Biochemist: This site on an HxsD-like protein from Lachnospiraceae mixes greasy helical surface with acidic and basic side chains. How does a binder cover the one while satisfying the other? Here is a 90-residue minibinder to start from.

Target: MNRMTLQKEIYPKSAIEETIQAFSRIAKIHMEEEKENYYSLTFEQCLADPQRTMDEFGNYVLAETIRAAGGMYD

Starting binder: MSTVPDKVAFILIEFSRKKSKKTKKKIKKANEKMRKKAKKIDTDDPDELLKEIRKAVEEFVKKALSYLGISDSLEEIVFSFMNVFYPFKK

Modelled complex:
């Protein structure tokens, strides 16, 4: 199962949600928030290479986090 | 901070938090252009879609680092992280 985790103290939920929308044409992405310190993301039905998709997802989340740090999302 | 990517994110977050409202607004506008570009990519090929999303992200990151006044050395490290651990491939 294609999964990645993102630390809650670093990556705001809004950054992740925006990224999920951007990648919706590539994969079905589900976020589980139940862990105290991490968001867990599952990538299903990837139309491109799953590892590459998760790697580029991370790059996009970084971009959104930079925006959030300077904006109203923090 | 558990990984090198997380350490890079933390540093960039701290730089961004310390900037003027004008600088933060420039970053917000650049981010909105990135989002619009990513959502309007006109292709049916998922590999090409992923490639074009990466280009939009790189364009934003370059602008954001410039607005943050990040040194050429730190900019190179950020892009090295994006290119070495997440290399662009045709």
């Amino acid at each position: 199962m294609n999964r990645m985790t993102l630390q809650k103290e670093i990556y705001p939920k809004s950054a992740i949600e925006e990224t999920i929308q951007a990648f919706s044409r590539i994969a079905k992405i589900h976020m589980e928030e139940e862990k105290e310190n991490y968001y867990s993301l599952t990538f299903e039905q990837c139309l491109a290479d799953p590892q590459r998709t998760m790697d580029e997802f991370g790059n996009y989340v970084l971009a959104e986090t930079i925006r959030a740090a300077g904006g109203m999302y923090d | 901070m558990s990984t090198v990517p997380d350490k890079v994110a933390f540093i960039l977050i701290e730089f961004s938090r310390k900037k003027s409202k004008k600088t933060k607004k420039k970053i917000k506008k650049a981010n909105e252009k990135m989002r619009k570009k990513a959502k309007k990519i006109d292709t049916d090929d998922p590999d090409e879609l992923l490639k074009e999303i990466r280009k939009a992200v790189e364009e934003f990151v370059k602008k954001a680092l410039s607005y943050l006044g990040i040194s050429d050395s730190l900019e190179e490290i950020v892009f090295s992280f994006m290119n070495v651990f997440y290399p662009f491939k045709k």

Structural biologist: Every structure and binding effect we discuss is predicted, and none is measured. Each step mutates the binder's parent sequence, the best design so far.

Biochemist: Take R17L. Arg17 rests against the target's Ala69.

Structural biologist: Predicted binding is about the same, so the parent sequence stays. Leucine only grazes target Ala69 and Tyr73, suggesting that the arginine contact contributes little.

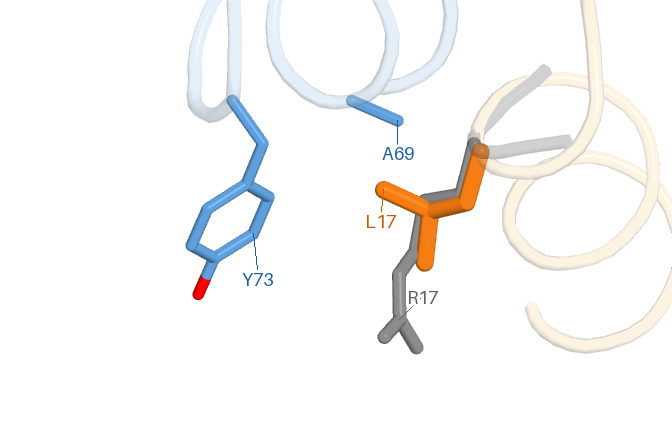
R17L near target Ala69 and Tyr73, with the old side chain gray, the new one orange and target residues blue. Each close-up shows one of several predicted models, with close polar atoms joined by dashes; a bond that most other predictions lack is treated as absent in the text.

Biochemist: And R35L? Arg35 forms salt bridges with target Glu18 and Glu64, though it sits near the target's positive Arg67.

Structural biologist: That is predicted to weaken binding, and is dropped. Leucine reaches target Tyr60, but a nonpolar contact apparently cannot replace the charge pairing.

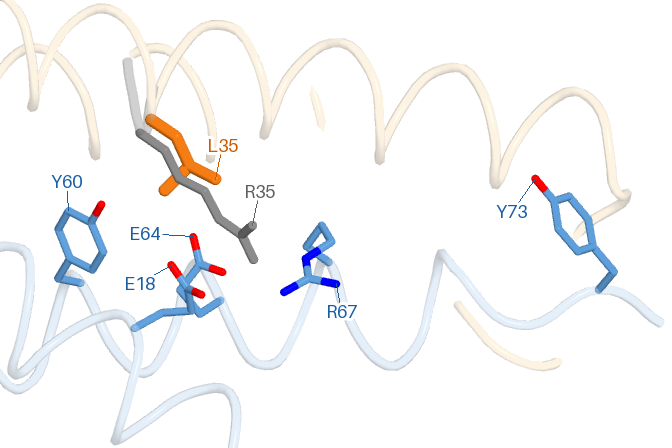
R35L with target Glu18, Tyr60, Glu64 and Arg67.

Biochemist: What about A38G, V57F and F88L together? Val57 lies against target Asn59 and Tyr60, Ala38 brushes that tyrosine, and Phe88 brushes target Arg52.

Structural biologist: The trio is predicted to weaken binding and is discarded. Phe57 meets target Asn59 and Ala63 but loses Tyr60, while Gly38 and Leu88 make no lasting contact. The ring may fit poorly, or glycine may loosen its helix.

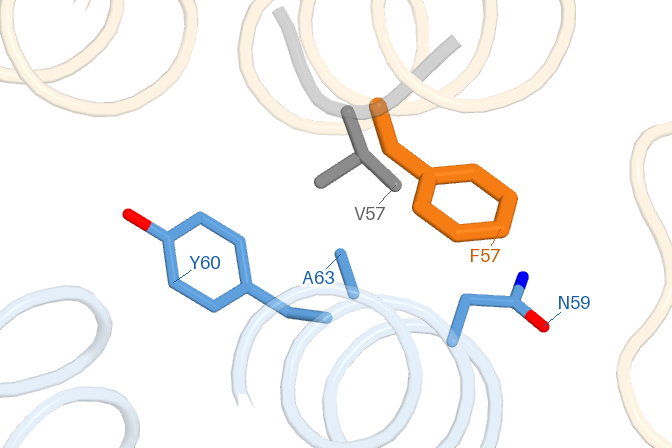
V57F with target Asn59, Tyr60 and Ala63.

Biochemist: Next come M34A, F88W and K89R. Met34 covers target Tyr60 and Ala63; the other two skim target Arg52.

Structural biologist: Binding is predicted to weaken, so none is kept. Trp88 reaches target Met4 and Gly58 and makes a backbone hydrogen bond with Thr5, and Arg89 pairs with target Asp55. But Ala34 loses contact, and the missing methionine may outweigh those additions.

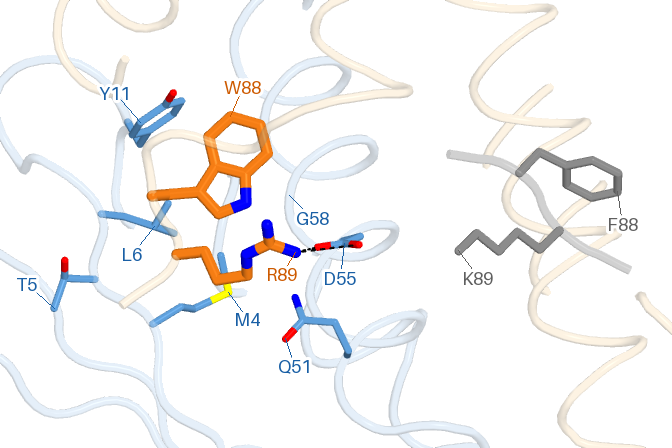
F88W and K89R near target Met4, Thr5, Asp55 and Gly58, with the old binder laid onto the new pose.

Biochemist: Suppose we combine M34H, F60A and F85L. Besides Met34's contacts, Phe60 sits against target Ala63 and Ile66, and Phe85 just reaches target Asp55.

Structural biologist: These are predicted to weaken binding greatly and are rejected. His34 keeps methionine's partners and hydrogen-bonds to target Glu64, and Leu85 leans on Asp55. Ala60 loses contact, making lost hydrophobic coverage a plausible cause, though not an isolated one.

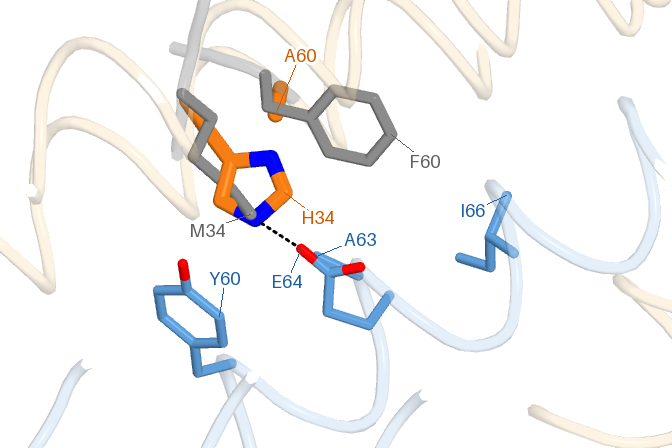
M34H and F60A with target Tyr60, Ala63, Glu64 and Ile66.

Biochemist: How about K24R, R35K and I53A? Lys24 touches target Gly70, Arg35 bridges the two glutamates, and Ile53 contacts target Phe23 and Tyr60.

Structural biologist: They are predicted to weaken binding sharply, so the parent sequence stands. Arg24 hydrogen-bonds to Gly70's backbone and Lys35 retains both salt bridges, but Ala53 hardly reaches Phe23. A gap beside the target's aromatic rings could be costly, although lysine may contribute too.

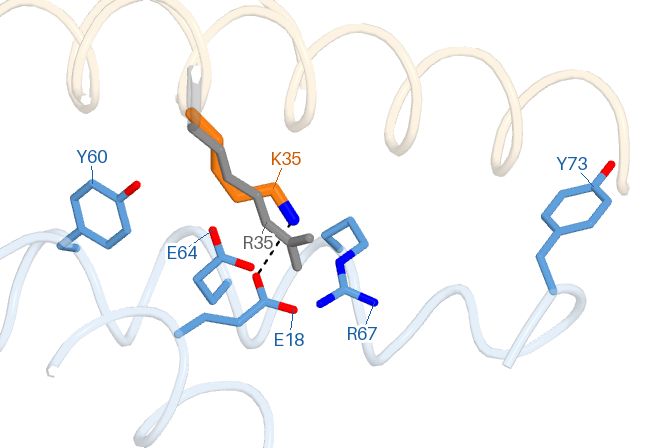
R35K with target Glu18, Tyr60, Glu64 and Arg67.

Biochemist: And A64S, where the binder's alanine grazes target Ile66?

Structural biologist: It leaves predicted binding essentially unchanged and is not adopted. Serine grazes the same residue, so a small polar group seems tolerated.

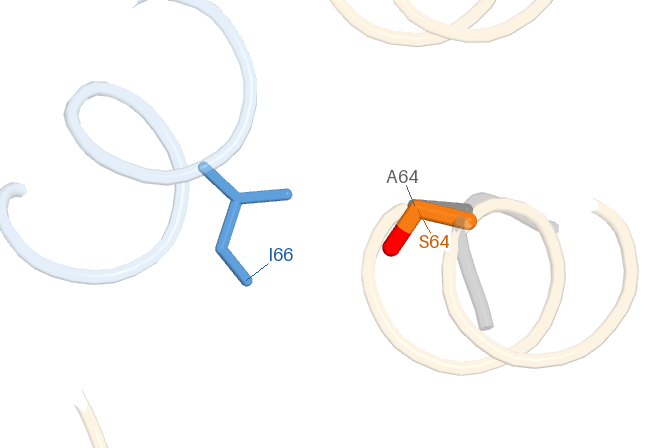
A64S beside target Ile66.

Biochemist: What does F88L do alone, given Phe88's glancing contact with target Arg52?

Structural biologist: No real change is predicted, and the parent sequence remains. Leucine has no steady partner, so the ring looks dispensable. That points to A38G or V57F in the earlier trio.

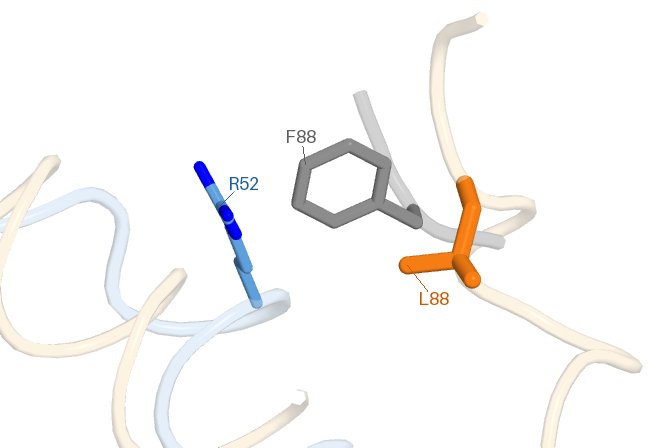
F88L near target Arg52.

Biochemist: Consider K28I. Lys28 lies against target Arg67, positive beside positive.

Structural biologist: Predicted binding holds level, so Lys28 stays. Isoleucine keeps the contact without the charge, suggesting that any repulsion is minor.

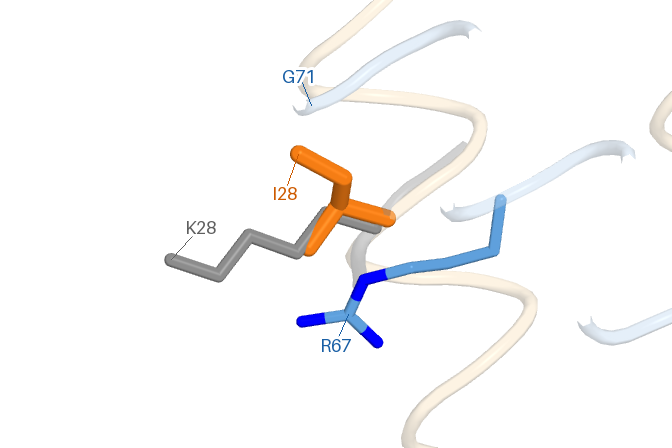
K28I with target Arg67 and Gly71.

Biochemist: Now R35K, R54Y and L68K. Arg35 has its glutamate partners, Arg54 pairs with target Glu56 near target Arg52, and Leu68 has no steady target contact.

Structural biologist: This set is predicted to weaken binding severely and is abandoned. Lys35 keeps its bridges, Tyr54 trades a salt bridge for a backbone hydrogen bond to Glu56, and Lys68 still makes no contact. A charge at 68 might disturb the binder's fold, but R35K has now appeared in two large losses and remains suspect.

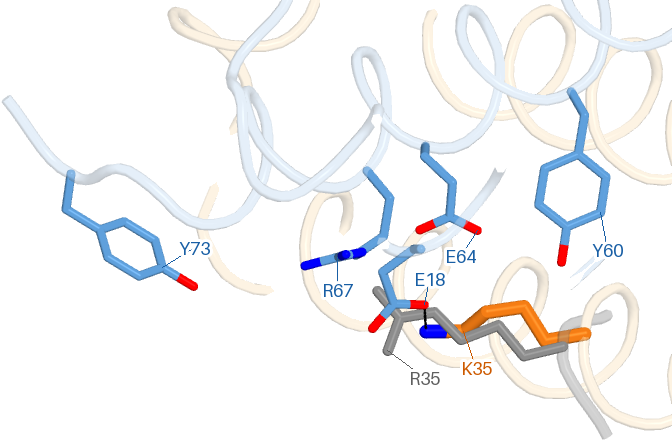
R35K among target Glu18, Tyr60, Glu64 and Arg67.

Biochemist: What of K28Q, P46E and F60W? The old residues touch the target at Arg67, at Leu47, and at Ala63 and Ile66, respectively.

Structural biologist: Together they are predicted to weaken binding, and are left behind. All those contacts survive, and Gln28 adds target Tyr73. Elsewhere, the binder loses contact with target Tyr11, and Asn31 loses its hydrogen bond to target Arg67. Perhaps the bulkier tryptophan shifts the fit.

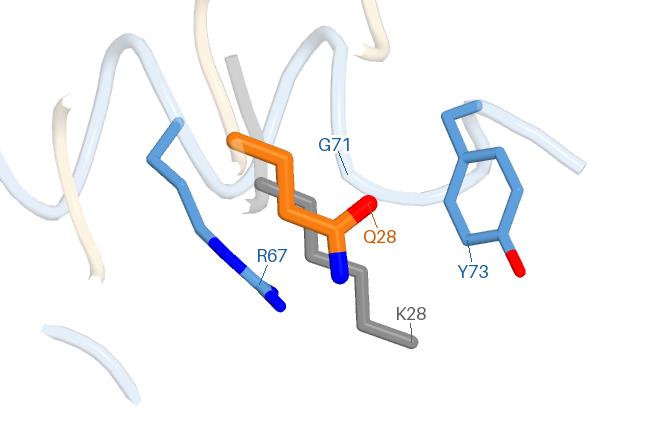
K28Q with target Arg67, Gly71 and Tyr73.

Biochemist: Take K28R, E32K and F60L. Lys28 adjoins target Arg67, Glu32 forms a salt bridge with it, and Phe60 spans target Ala63 and Ile66.

Structural biologist: Again the mutations are predicted to weaken binding and are dropped. Arg28 remains beside Arg67, Lys32 loses the bridge, and Leu60 reaches only Ala63. Charge reversal or reduced hydrophobic coverage could be responsible.

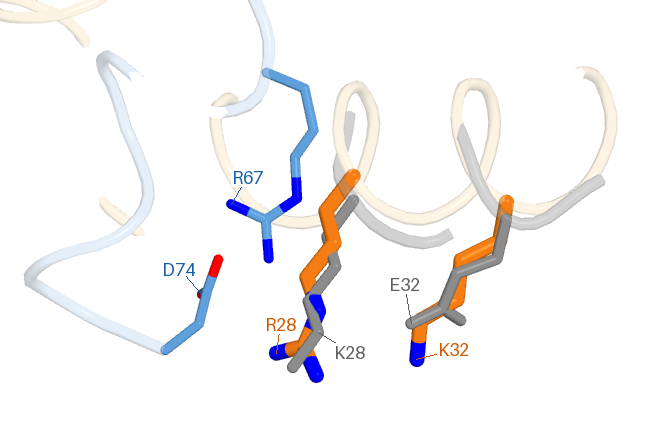
K28R and E32K with target Arg67 and Asp74.

Biochemist: And I13M, R35L and Y86H? Ile13 contacts target Thr65 and Ala69, Arg35 holds the glutamates, and Tyr86 skims target Arg52, Asp55, Glu56 and Asn59.

Structural biologist: The combination is predicted to weaken binding, so it goes no further. Met13 adds target Ile10, His86 only brushes Asp55, and Leu35 again swaps salt bridges for target Tyr60. R35L was unfavorable alone and could account for this.

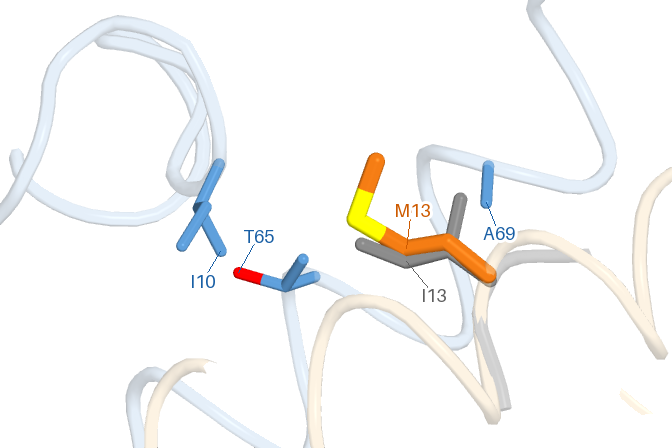
I13M with target Ile10, Thr65 and Ala69.

Biochemist: What happens with F85A? Phe85, in a loop, makes only marginal contact with target Asp55.

Structural biologist: It is predicted to strengthen binding and joins the parent sequence. Ala85 settles against Asp55, while binder Thr3 gains contact with that aspartate and a hydrogen bond to target Asn59. Removing the ring may allow a closer approach, although binder Asp6 and Ala9 lose target Tyr11 and Glu32 loses its salt bridge.

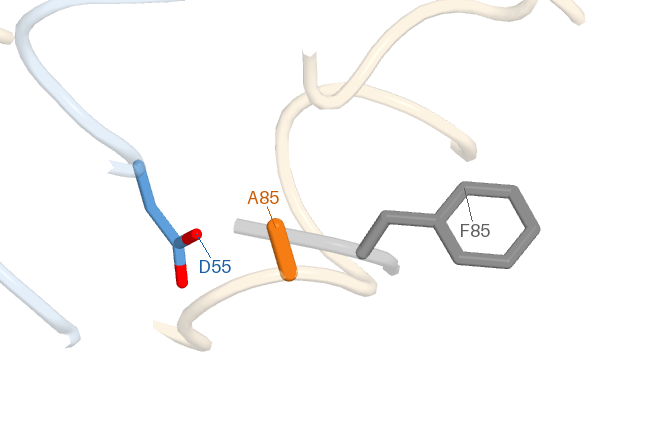
F85A beside target Asp55.

Biochemist: On that background, consider S2L, L49F and Y86L. Ser2 hydrogen-bonds to target Tyr11, Leu49 contacts target Arg25 and Ile26, and Tyr86 now rests on target Arg52.

Structural biologist: Predicted binding scarcely moves, so none carries forward. Phe49 keeps both partners, while Leu2 and Leu86 lose theirs. Those loop contacts may be expendable, unless opposing effects cancel.

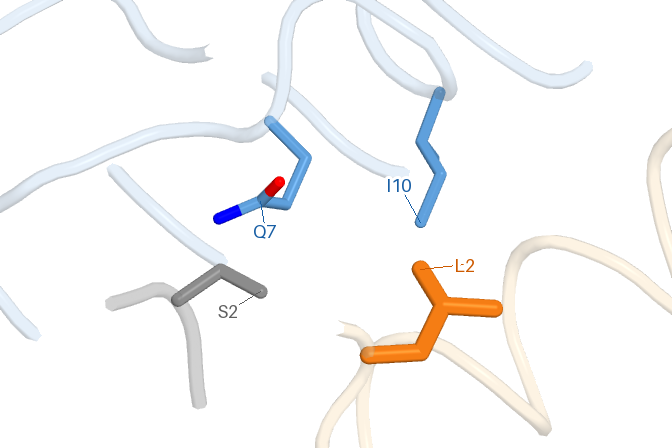
S2L near target Gln7 and Ile10, with the old binder laid onto the new pose.

Biochemist: How about S16M, R54H and F88S? Ser16 touches target Ala69 and hydrogen-bonds to the backbone of Ile66 and Gly70. Arg54 pairs with target Glu56, and Phe88 now has no steady partner.

Structural biologist: These are predicted to strengthen binding, and all three enter the parent sequence. Met16 lies across Ala69 and Gly70, His54 hydrogen-bonds to Glu56, and Ser88 stays free. Binder Ser2 gains a backbone hydrogen bond to target Asp55 as Thr3 loses its contacts. Methionine may suit the flat patch those small target residues offer, but no mutation can be credited individually.

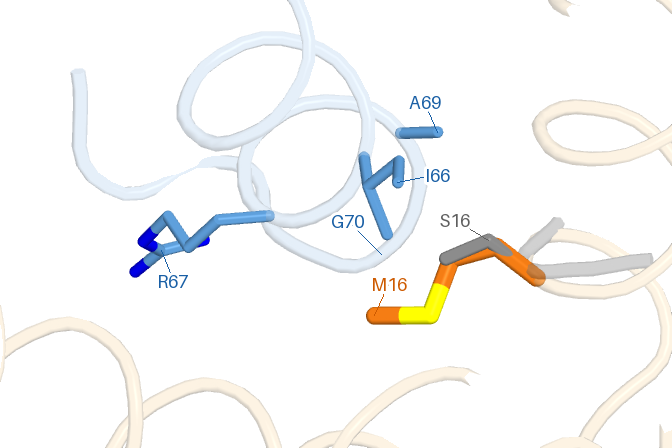
S16M with target Ile66, Arg67, Ala69 and Gly70.

Biochemist: And M1N? Met1 touches the target's Met4.

Structural biologist: No appreciable change in binding is predicted, so methionine stays. Asn1 makes no stable contact and Ser2 loses its hydrogen bond, suggesting that this tip contributes little.

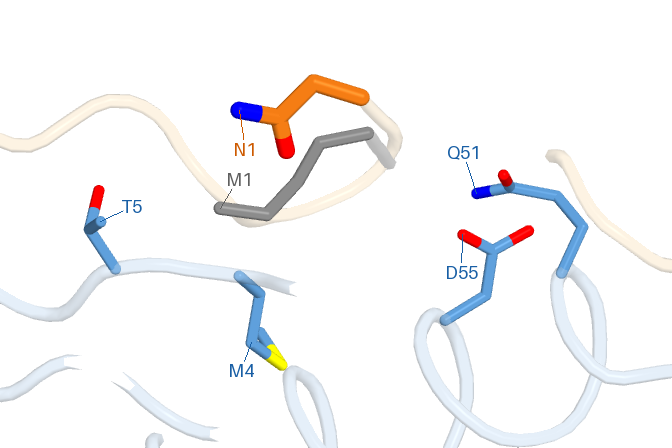
M1N near target Met4, Thr5, Gln51 and Asp55.

Biochemist: What about D6M, M34S and V57Y? Asp6 touches target Ile10, Met34 covers target Tyr60 and Ala63, and Val57 meets target Asn59 and Tyr60.

Structural biologist: They are predicted to weaken binding substantially and are rejected. Met6 keeps Ile10, and Tyr57 adds hydrogen bonds to target Glu56 and Asn59, but Ser34 loses contact. Shrinking 34 and enlarging 57 each accompanied earlier losses, so either may spoil the fit around Tyr60.

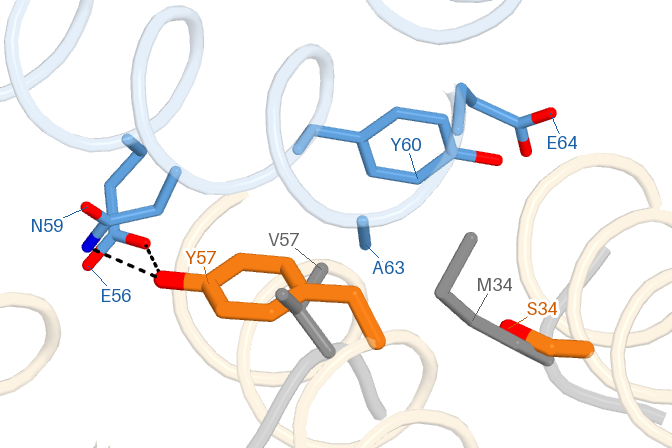
V57Y and M34S with target Glu56, Asn59, Tyr60, Ala63 and Glu64.

Biochemist: Which design comes out best overall?

Structural biologist: The one carrying S16M, R54H, F85A and F88S. It is predicted to bind far more strongly than the start, with a confidently modelled interface.

Final binder: MSTVPDKVAFILIEFMRKKSKKTKKKIKKANEKMRKKAKKIDTDDPDELLKEIHKAVEEFVKKALSYLGISDSLEEIVFSFMNVAYPSKK

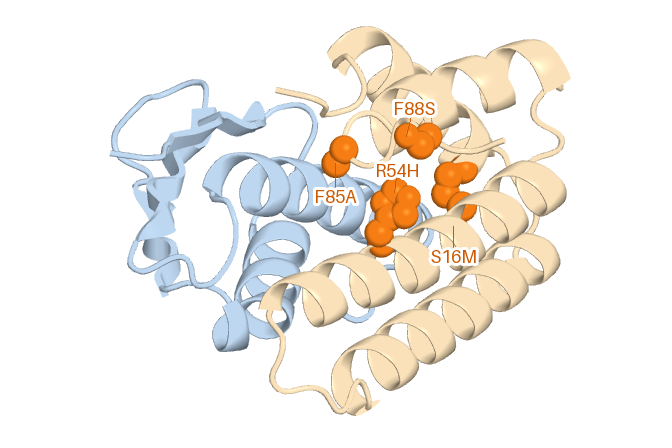
The final complex, with the target pale blue, the binder pale orange and side chains that differ from the start as orange spheres.

Biochemist: So what does this target want from a binder?

Structural biologist: The predictions favor hydrophobic coverage of the target's Phe23, Ile26, Tyr60 and Ala63, supplied by binder Met34, Leu49, Leu50, Ile53, Val57 and Phe60. They favor arginine at binder position 35, facing target Glu18 and Glu64, and a small residue at 85, beside target Asp55. Methionine at 16, over target Ala69 and Gly70, and histidine at 54, bonding to target Glu56, are favored as a group with Ser88. Binder positions 1, 17, 28, 64 and 88 tolerated the single mutations tried.

The clearest thing to avoid is leucine in place of Arg35. Shrinking 34, 53 or 60, or putting an aromatic ring at 57, also looks unfavorable, though that evidence comes only from combined mutations.